Mutating a nanobody against an Actinoplanes SH3 domain-containing protein

The starting design is a nanobody (VHH) that sits with all three of its CDR loops against the target, an SH3 domain-containing protein from Actinoplanes, possibly represented here by a single domain.

Target sequence: MRARTGAALAAITLATGGLVATTASPAAASCSHAHSFLDGYIGFISGTDAALRVGPHHTGTACRIVDRAYYGDAAQYHCYTSGSTYNGWSTWTWVYVPSLNKSGWVNDALLYGRGAVEEC

Starting nanobody: QVQLQESGGGLVQPGGSLRLSCTASESSSNILVNGWYRQISGKERELVARINVIRGSADYSDSVKGRFTITRDNTKNTVYLQMNSLKRGDTAVYYCNAFVLVGYKAEEIWGQGTQVTVSS

The two are predicted to dock like this:
């Protein structure tokens, strides 16, 4: 068994290491997420309706809905990221919906083929 | 306007094989997805397999994974279902399905169905 006796010298040097205090966040989710046009696949809304949101979360910090698309609406998939879980899916795709001329995050459960294949 | 015609159904012994074909009526159609569904007598129509036309990725129901293979010949506008190791529980009417992009909408199109009977 190895004895742990280096506390005195390590404590002094570790104190200067500037440990960042863990901030308690009331909500872990962010509604600001980078996206880029990495994919370009033309799919469609496969759920009954889908909210296009400013960020990839529908619960916790529920990100504002910018518009809604409906079953069969064409959607261009750009890239995906992690977000809140909806119907067993924790991935969200940034899409452009030409019928709305709008873009937003949609949960992959609501997209044919489960959204983009390229991670943002 | 796009019409789907299935063929290749029939009577087969348990453990046998069949290959279903489905041809779309127009070679210039914007088919996004091809699929095969089945209706077992007394049950609701269920997904068997589907293929993303552009990406070539396929999804299978758990009941057919490892036994059935969906493929598509884009030059013939034809989707196939290779059915191996057939079981009596595979007896059903098999329907070809497609999602076709028309303007900003994906429209769902169905074939008339072909009977597959697995019996000794």
């Amino acid at each position: 068994m190895r004895a742990r006796t280096g506390a005195a010298l390590a404590a002094i040097t570790l104190a200067t290491g500037g440990l960042v205090a863990t901030t308690a966040s009331p909500a872990a989710a962010s509604c600001s997420h980078a996206h880029s046009f990495l994919d370009g696949y033309i799919g469609f809304i496969s759920g009954t309706d889908a909210a296009l949101r400013v960020g990839p979360h529908h619960t916790g910090t529920a990100c504002r809905i910018v518009d809604r698309a409906y079953y069969g609406d064409a959607a261009q998939y750009h890239c995906y990221t992690s977000g809140s879980t909806y119907n067993g899916w924790s991935t969200w795709t940034w899409v452009y919906v030409p019928s709305l001329n709008k873009s937003g995050w949609v949960n992959d459960a609501l997209l044919y083929g489960r959204g983009a294949v390229e991670e943002c | 306007q796009v019409q789907l015609q299935e063929s290749g159904g029939g009577l087969v012994q348990p453990g046998g094989s069949l290959r279903l074909s489905c041809t779309a009526s127009e070679s210039s159609s914007n088919i996004l997805v091809n699929g095969w569904y089945r209706q077992i007598s007394g049950k609701e129509r269920e997904l068997v397999a589907r293929i993303n036309v552009i990406r070539g990725s396929a999804d299978y129901s758990d009941s057919v994974k490892g036994r059935f293979t969906i493929t598509r010949d884009n030059t013939k506008n034809t989707v196939y279902l290779q059915m191996n190791s057939l079981k009596r529980g595979d007896t059903a009417v098999y329907y070809c399905n497609a999602f076709v992009l028309v303007g900003y909408k994906a429209e769902e199109i169905w074939g008339q169905g072909t009977q597959v009977t697995v019996s000794s």

Residues are numbered sequentially along each chain, not by an antibody scheme. In CDR1, Leu32 and Val33 rest on target Phe44, and Val33 also meets target Tyr112. In CDR2, Arg50 lies by that same tyrosine, while Asn52, Ile54 and Arg55 gather around target Tyr41. Arg55 also touches target Val117 and forms a salt bridge with target Asp39. In CDR3, Phe99 leans on target Phe44 and Tyr71, and Tyr104, Lys105 and Ala106 run alongside the target from Tyr71 to Ala74.

All structures and outcomes here are computed rather than measured, with each mutation's effect inferred from a modelled interface. Each mutant is made from and compared with the reference, the best design so far.

1. What does F99R do to binding? Prediction: It weakens binding. In the reference, CDR3 residue Phe99 lies against the rings of target Phe44 and Tyr71. The mutant cannot be placed on the target with confidence, so the arginine's contacts are unknown. A plausible reading is that a flexible, charged side chain is a poor substitute for a ring on this aromatic patch. Phe99 stays.

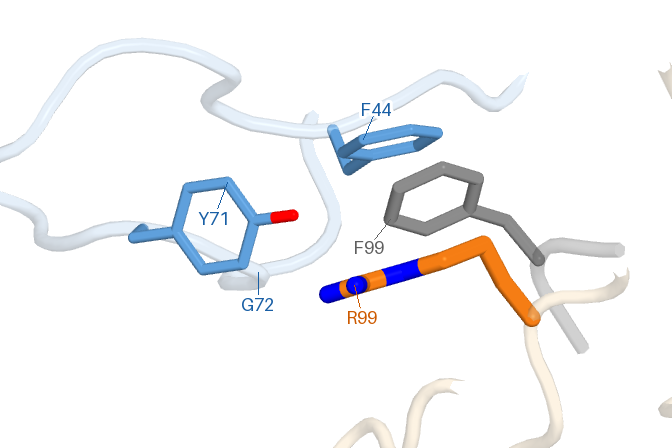
F99R laid onto the earlier design's pose, with the old side chain in gray, the new one in orange, and target Phe44, Tyr71 and Gly72 in blue. Only one of the repeated predictions is pictured each time, with dashes for its possible hydrogen bonds; the description keeps to bonds found in a majority of the models.

2. Does I54Q leave the target bound more firmly than the reference does? Prediction: Yes, far more firmly. In CDR2, Ile54 only rests against target Tyr41. Glutamine keeps that contact, reaches target Ile42 and hydrogen-bonds to its backbone, which a hydrocarbon side chain cannot do. Elsewhere, binder Lys105 settles against target Asp73, while binder Val33 and Phe99 lose touch with target Phe44 and Tyr71, respectively. The new hold on Ile42 probably outweighs those losses. This mutant becomes the reference.

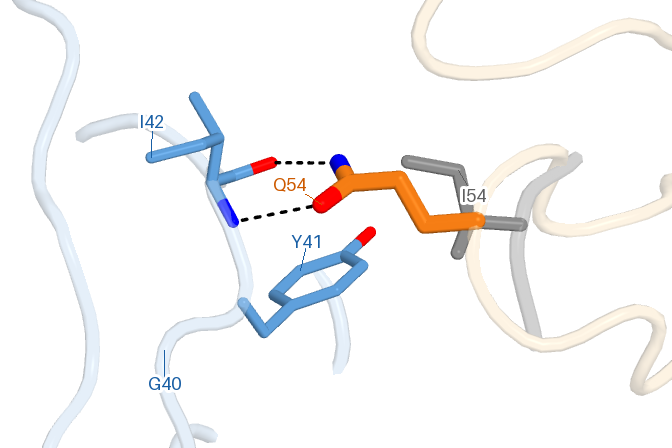
I54Q beside target Gly40, Tyr41 and Ile42.

3. Does L32F leave the nanobody's affinity intact? Prediction: No, affinity drops sharply. Leu32 of CDR1 sits on target Phe44, whereas phenylalanine lies against target Tyr41 and Ile42, and the pose shifts. Binder Gln54 loses its hold on Ile42, including the hydrogen bond, and binder Phe99 replaces Val33 against target Tyr112. The larger ring seems to compete for the surface that the glutamine uses. Leu32 is kept.

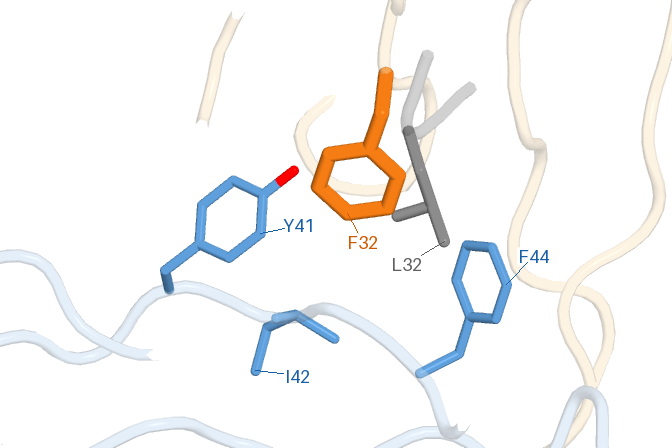
L32F with target Tyr41, Ile42 and Phe44.

4. How does R50F change binding to the target? Prediction: It erodes binding. Arg50 of CDR2 only grazes target Tyr112, and phenylalanine does no more, so the added ring finds no close aromatic partner. The contacts do not explain the loss. Arg50 remains.

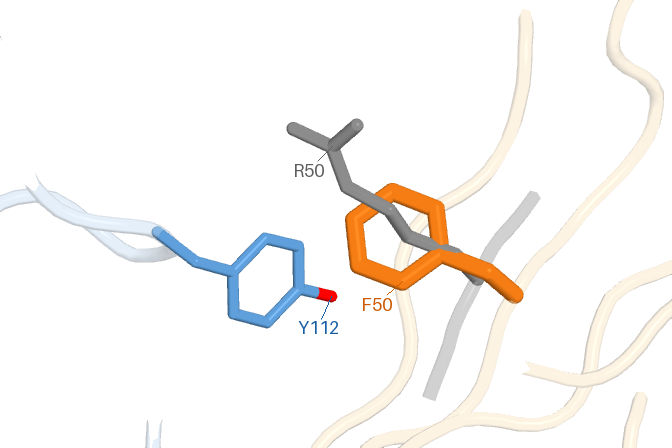
R50F near target Tyr112.

5. What does A106V do to binding? Prediction: Nothing notable; binding holds steady. Either residue at this CDR3 position touches target Phe44 and Gly72 and shares a backbone hydrogen bond with the glycine. Binder Leu32 slips off Phe44 in the mutant, at no evident net cost. Valine is probably tolerated because it is still fairly small and the hydrogen bond uses only main-chain atoms. With nothing gained, the reference keeps Ala106.

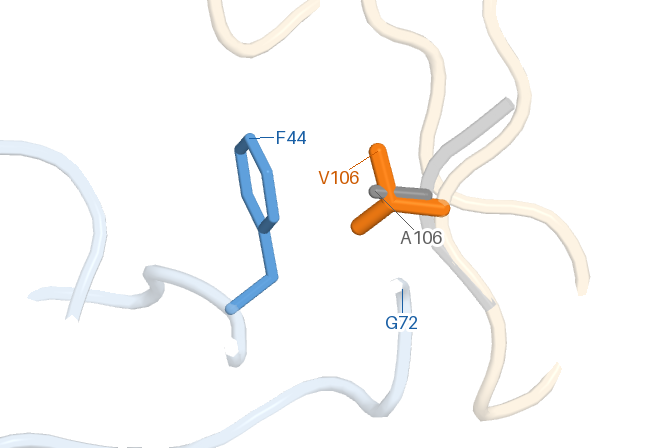
A106V with target Phe44 and Gly72.

6. Does F99G leave the target bound more firmly than the reference does? Prediction: No, far less firmly. Binder Phe99 covers target Phe44, but glycine has no side chain and makes no lasting contact. The nanobody shifts, and its Leu32 also comes away from Phe44. Taken with F99R, this suggests that a large nonpolar side chain here helps seat both CDR3 and CDR1. The mutation is dropped.

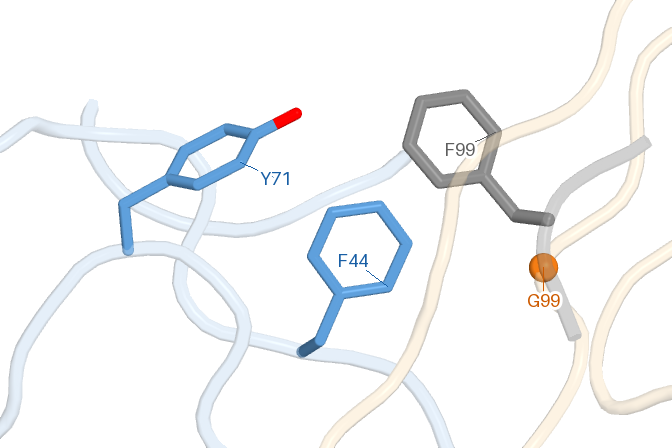
F99G with target Phe44 and Tyr71.

7. Does Q54Y leave affinity intact? Prediction: No, affinity falls steeply. Tyrosine at this CDR2 position still touches target Tyr41, but lacks the glutamine's contact with target Ile42 and its hydrogen bond to that backbone. Isoleucine and tyrosine both meet Tyr41 alone, and both fare far worse than glutamine. What seems to matter is a polar group placed to meet the backbone, and tyrosine's hydroxyl, at the end of a rigid ring, does not fill that role. Gln54 stays.

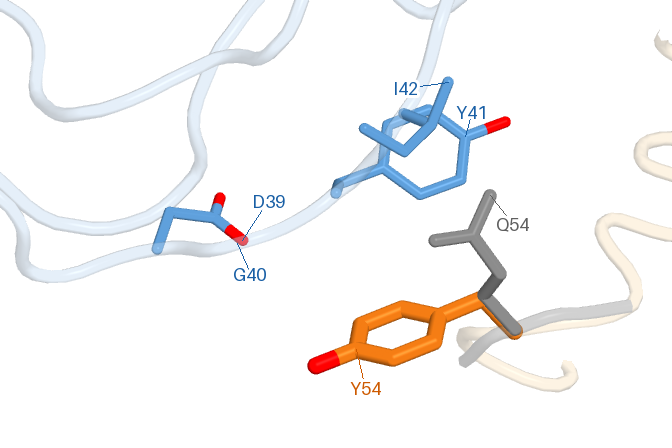
Q54Y beside target Asp39, Gly40, Tyr41 and Ile42.

8. Briefly, how does Y104F change binding? Prediction: It leaves binding about as it is. Like tyrosine, phenylalanine at this CDR3 position lies against Pro98 and Ser99 in a target helix and keeps the backbone hydrogen bond with target Ala74. The two side chains differ only by a hydroxyl, which therefore appears to contribute little. The reference retains Tyr104.

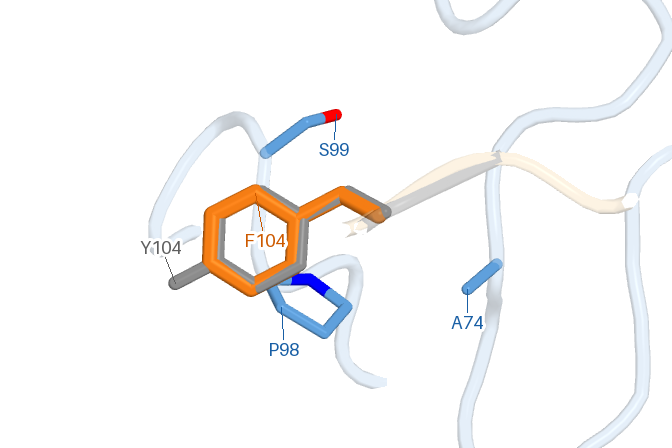
Y104F with target Ala74, Pro98 and Ser99.

9. What does L101I do to binding? Prediction: It weakens binding. Leu101 of CDR3 just brushes target Ile42 and Ala74, while isoleucine sits more fully against Ala74 alone. That small change does not readily account for the loss. Isoleucine branches closer to the backbone and might strain the loop, but this is conjecture. Leu101 is kept.

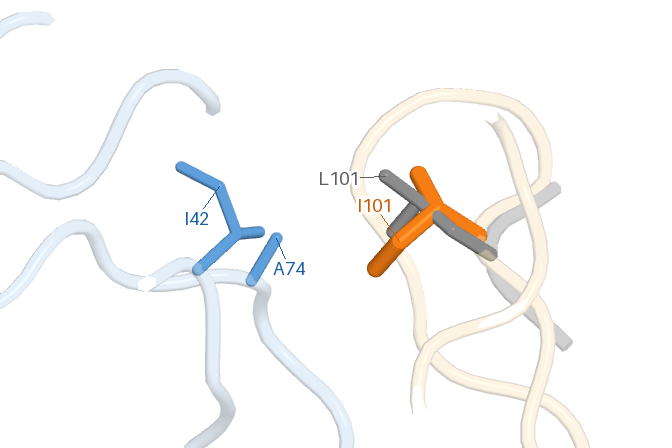
L101I near target Ile42 and Ala74.

10. Is the target held more firmly with Y104K than by the reference? Prediction: No, much less firmly. Lysine preserves the tyrosine's contacts with target Pro98 and Ser99 and the backbone bond with target Ala74. The losses appear elsewhere: binder Lys105 gives up its hydrogen bond to the backbone of target Tyr71 and its contact with target Gly72, and binder Gln54 no longer nestles against target Ile42. Since phenylalanine is tolerated, an aromatic ring may steady this part of CDR3 in a way that a flexible, charged chain cannot. Tyr104 remains.

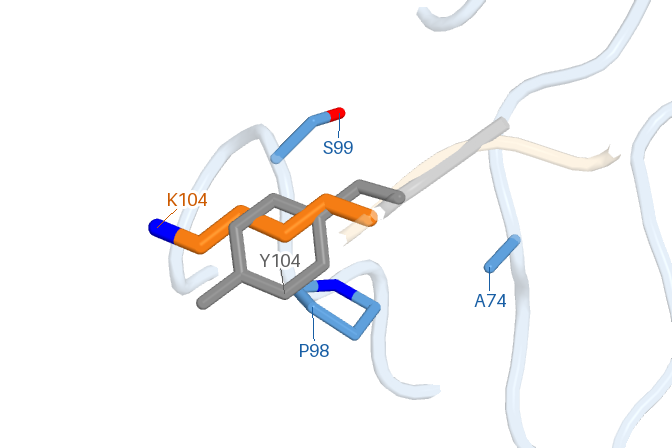
Y104K with target Ala74, Pro98 and Ser99.

11. Does N52D leave affinity unchanged? Prediction: No, affinity actually increases. At this CDR2 position, asparagine and aspartate both rest against target Tyr41 and hydrogen-bond to it, so the contacts alone do not explain the gain. Aspartate has nearly the same shape but carries a negative charge. It may accept a stronger hydrogen bond from the tyrosine, or help balance the binder's own Arg50 and Arg55. The reference is now I54Q+N52D.

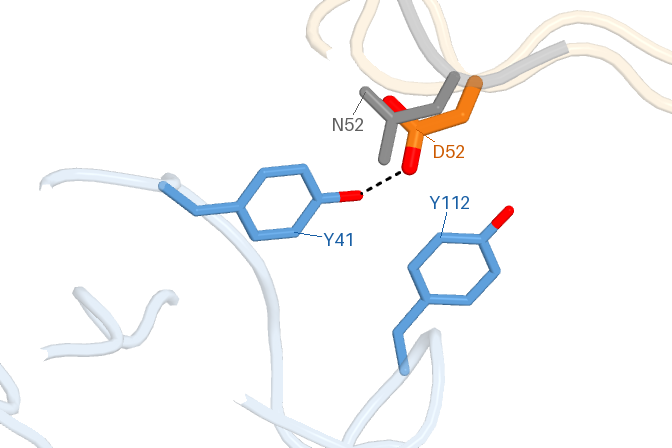
N52D with target Tyr41 and Tyr112.

12. In short, how does A58L change binding? Prediction: It leaves binding essentially as it is. Neither alanine nor leucine at this CDR2 position makes a persistent contact with the target, so the extra hydrophobic surface presumably has nothing to bury itself against. Ala58 stays.

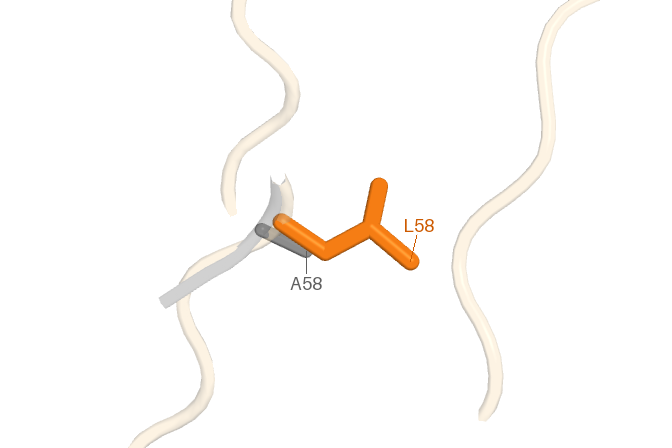
A58L, with no target residue close enough to be drawn.

13. What does Y104F do to binding now that the reference carries N52D? Prediction: Nothing notable; binding holds steady. Either ring lies on target Pro98 and Ser99, with the backbone bond to target Ala74 in place. The hydroxyl looks dispensable in this background too, and the reference again keeps Tyr104.

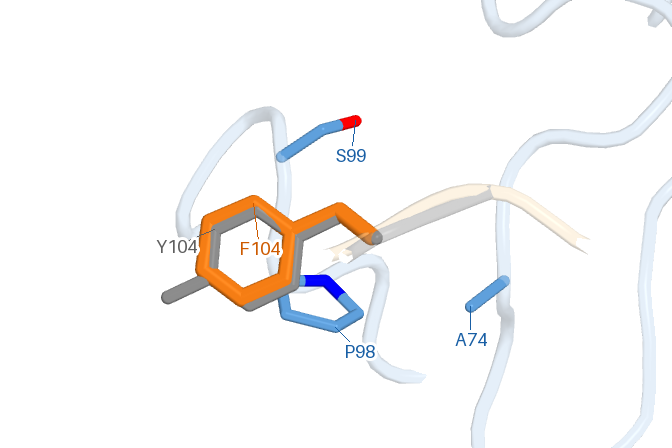
Y104F beside target Ala74, Pro98 and Ser99.

14. Does R55P leave the target bound more firmly than the reference does? Prediction: No, far less firmly. Arg55 of CDR2 pairs with the negative charge of target Asp39 and lies along target Tyr41; proline keeps neither interaction. The neighbouring binder Gln54 also loses its contacts with target Tyr41 and Ile42, including the backbone bond. A new hydrogen bond from binder Arg50 to target Tyr112 does not compensate. Besides removing the charge, proline restricts the backbone and probably distorts the loop. The mutation is set aside.

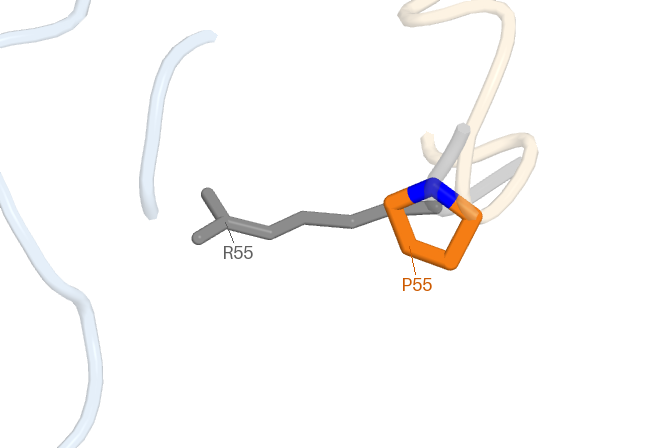
R55P, with the old binder laid onto the new pose and no target residue near enough to be drawn.

15. Does R55Y leave affinity intact? Prediction: No, affinity drops. Like the binder's arginine, tyrosine lies against target Tyr41, but it offers target Asp39 a hydrogen bond in place of the salt bridge. Binder Ala106 also gains close contact with target Gly72. Losing the charge pair likely explains the decline, while keeping both partners may explain why it is milder than with proline. Arg55 is retained.

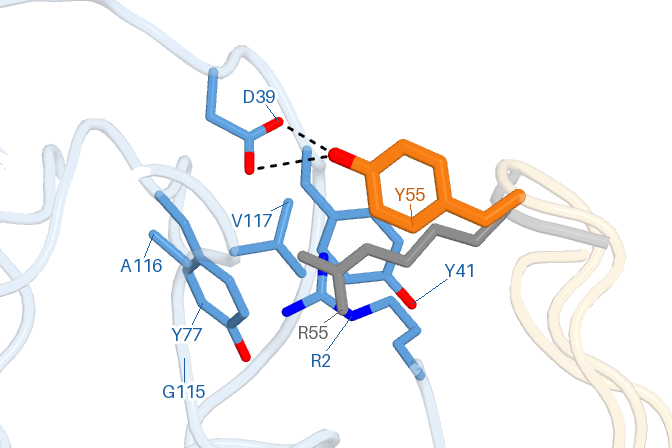
R55Y among target residues including Asp39, Tyr41, Tyr77 and Val117.

16. How does R50P change binding? Prediction: It erodes binding severely. The faint contact between binder Arg50 and target Tyr112 disappears, while binder Ala106 draws closer to target Gly72. These changes seem too small to explain so large a loss. Since phenylalanine also fares worse here, arginine may support the nanobody's own structure or charge balance, and proline may additionally disturb the backbone at the base of CDR2. Arg50 stays.

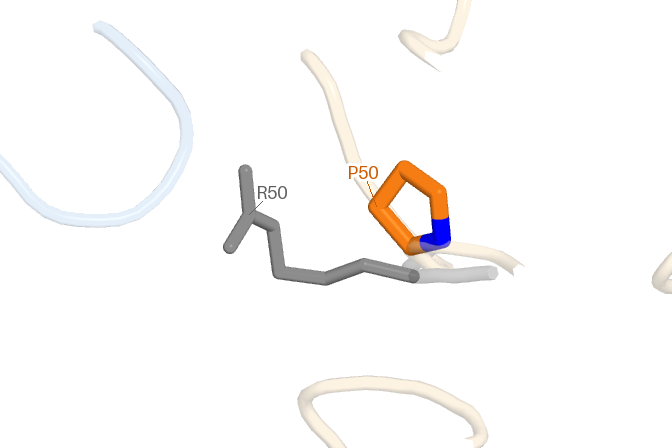
R50P, with the old binder laid onto the new pose and no target residue close enough to be drawn.

The best design overall is I54Q+N52D. Its interface is modelled with confidence, and it is predicted to bind far better than the starting nanobody.

Final nanobody: QVQLQESGGGLVQPGGSLRLSCTASESSSNILVNGWYRQISGKERELVARIDVQRGSADYSDSVKGRFTITRDNTKNTVYLQMNSLKRGDTAVYYCNAFVLVGYKAEEIWGQGTQVTVSS

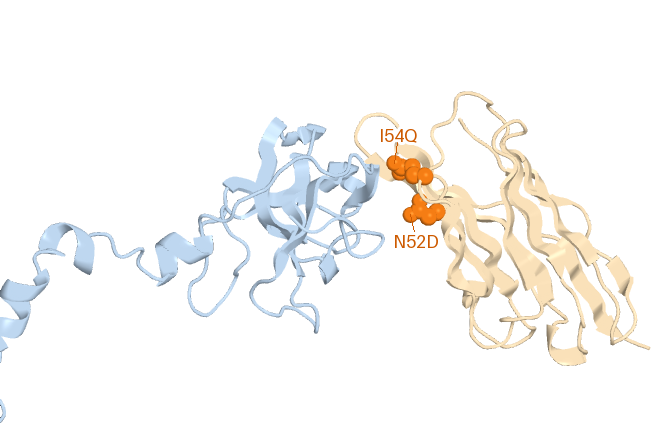
The whole final complex, with the target in pale blue, the nanobody in pale orange and the side chains changed by I54Q+N52D as orange spheres.

The predictions favor a binder that meets the target's Asp39, Tyr41 and Ile42 with well-placed polar side chains in CDR2. That means aspartate at 52 to hydrogen-bond to Tyr41, glutamine at 54 to reach the Ile42 backbone, and arginine at 55 to pair with Asp39. Around target Phe44 they favor nonpolar side chains: leucine at binder position 32, phenylalanine at 99, and alanine or valine at 106. CDR3 completes the modelled interface with backbone hydrogen bonds to target Gly72 and Ala74, a salt bridge from Lys105 (never mutated here) to target Asp73, and tyrosine or phenylalanine at 104 over target Pro98 and Ser99.

On the binder, the predictions argue against proline at 50 or 55, the aromatic replacements tried at 32, 50, 54 and 55, and removing the ring at 99 or 104. They also favor keeping Arg50 and Leu101, whose light contact with the target does not make them free to change.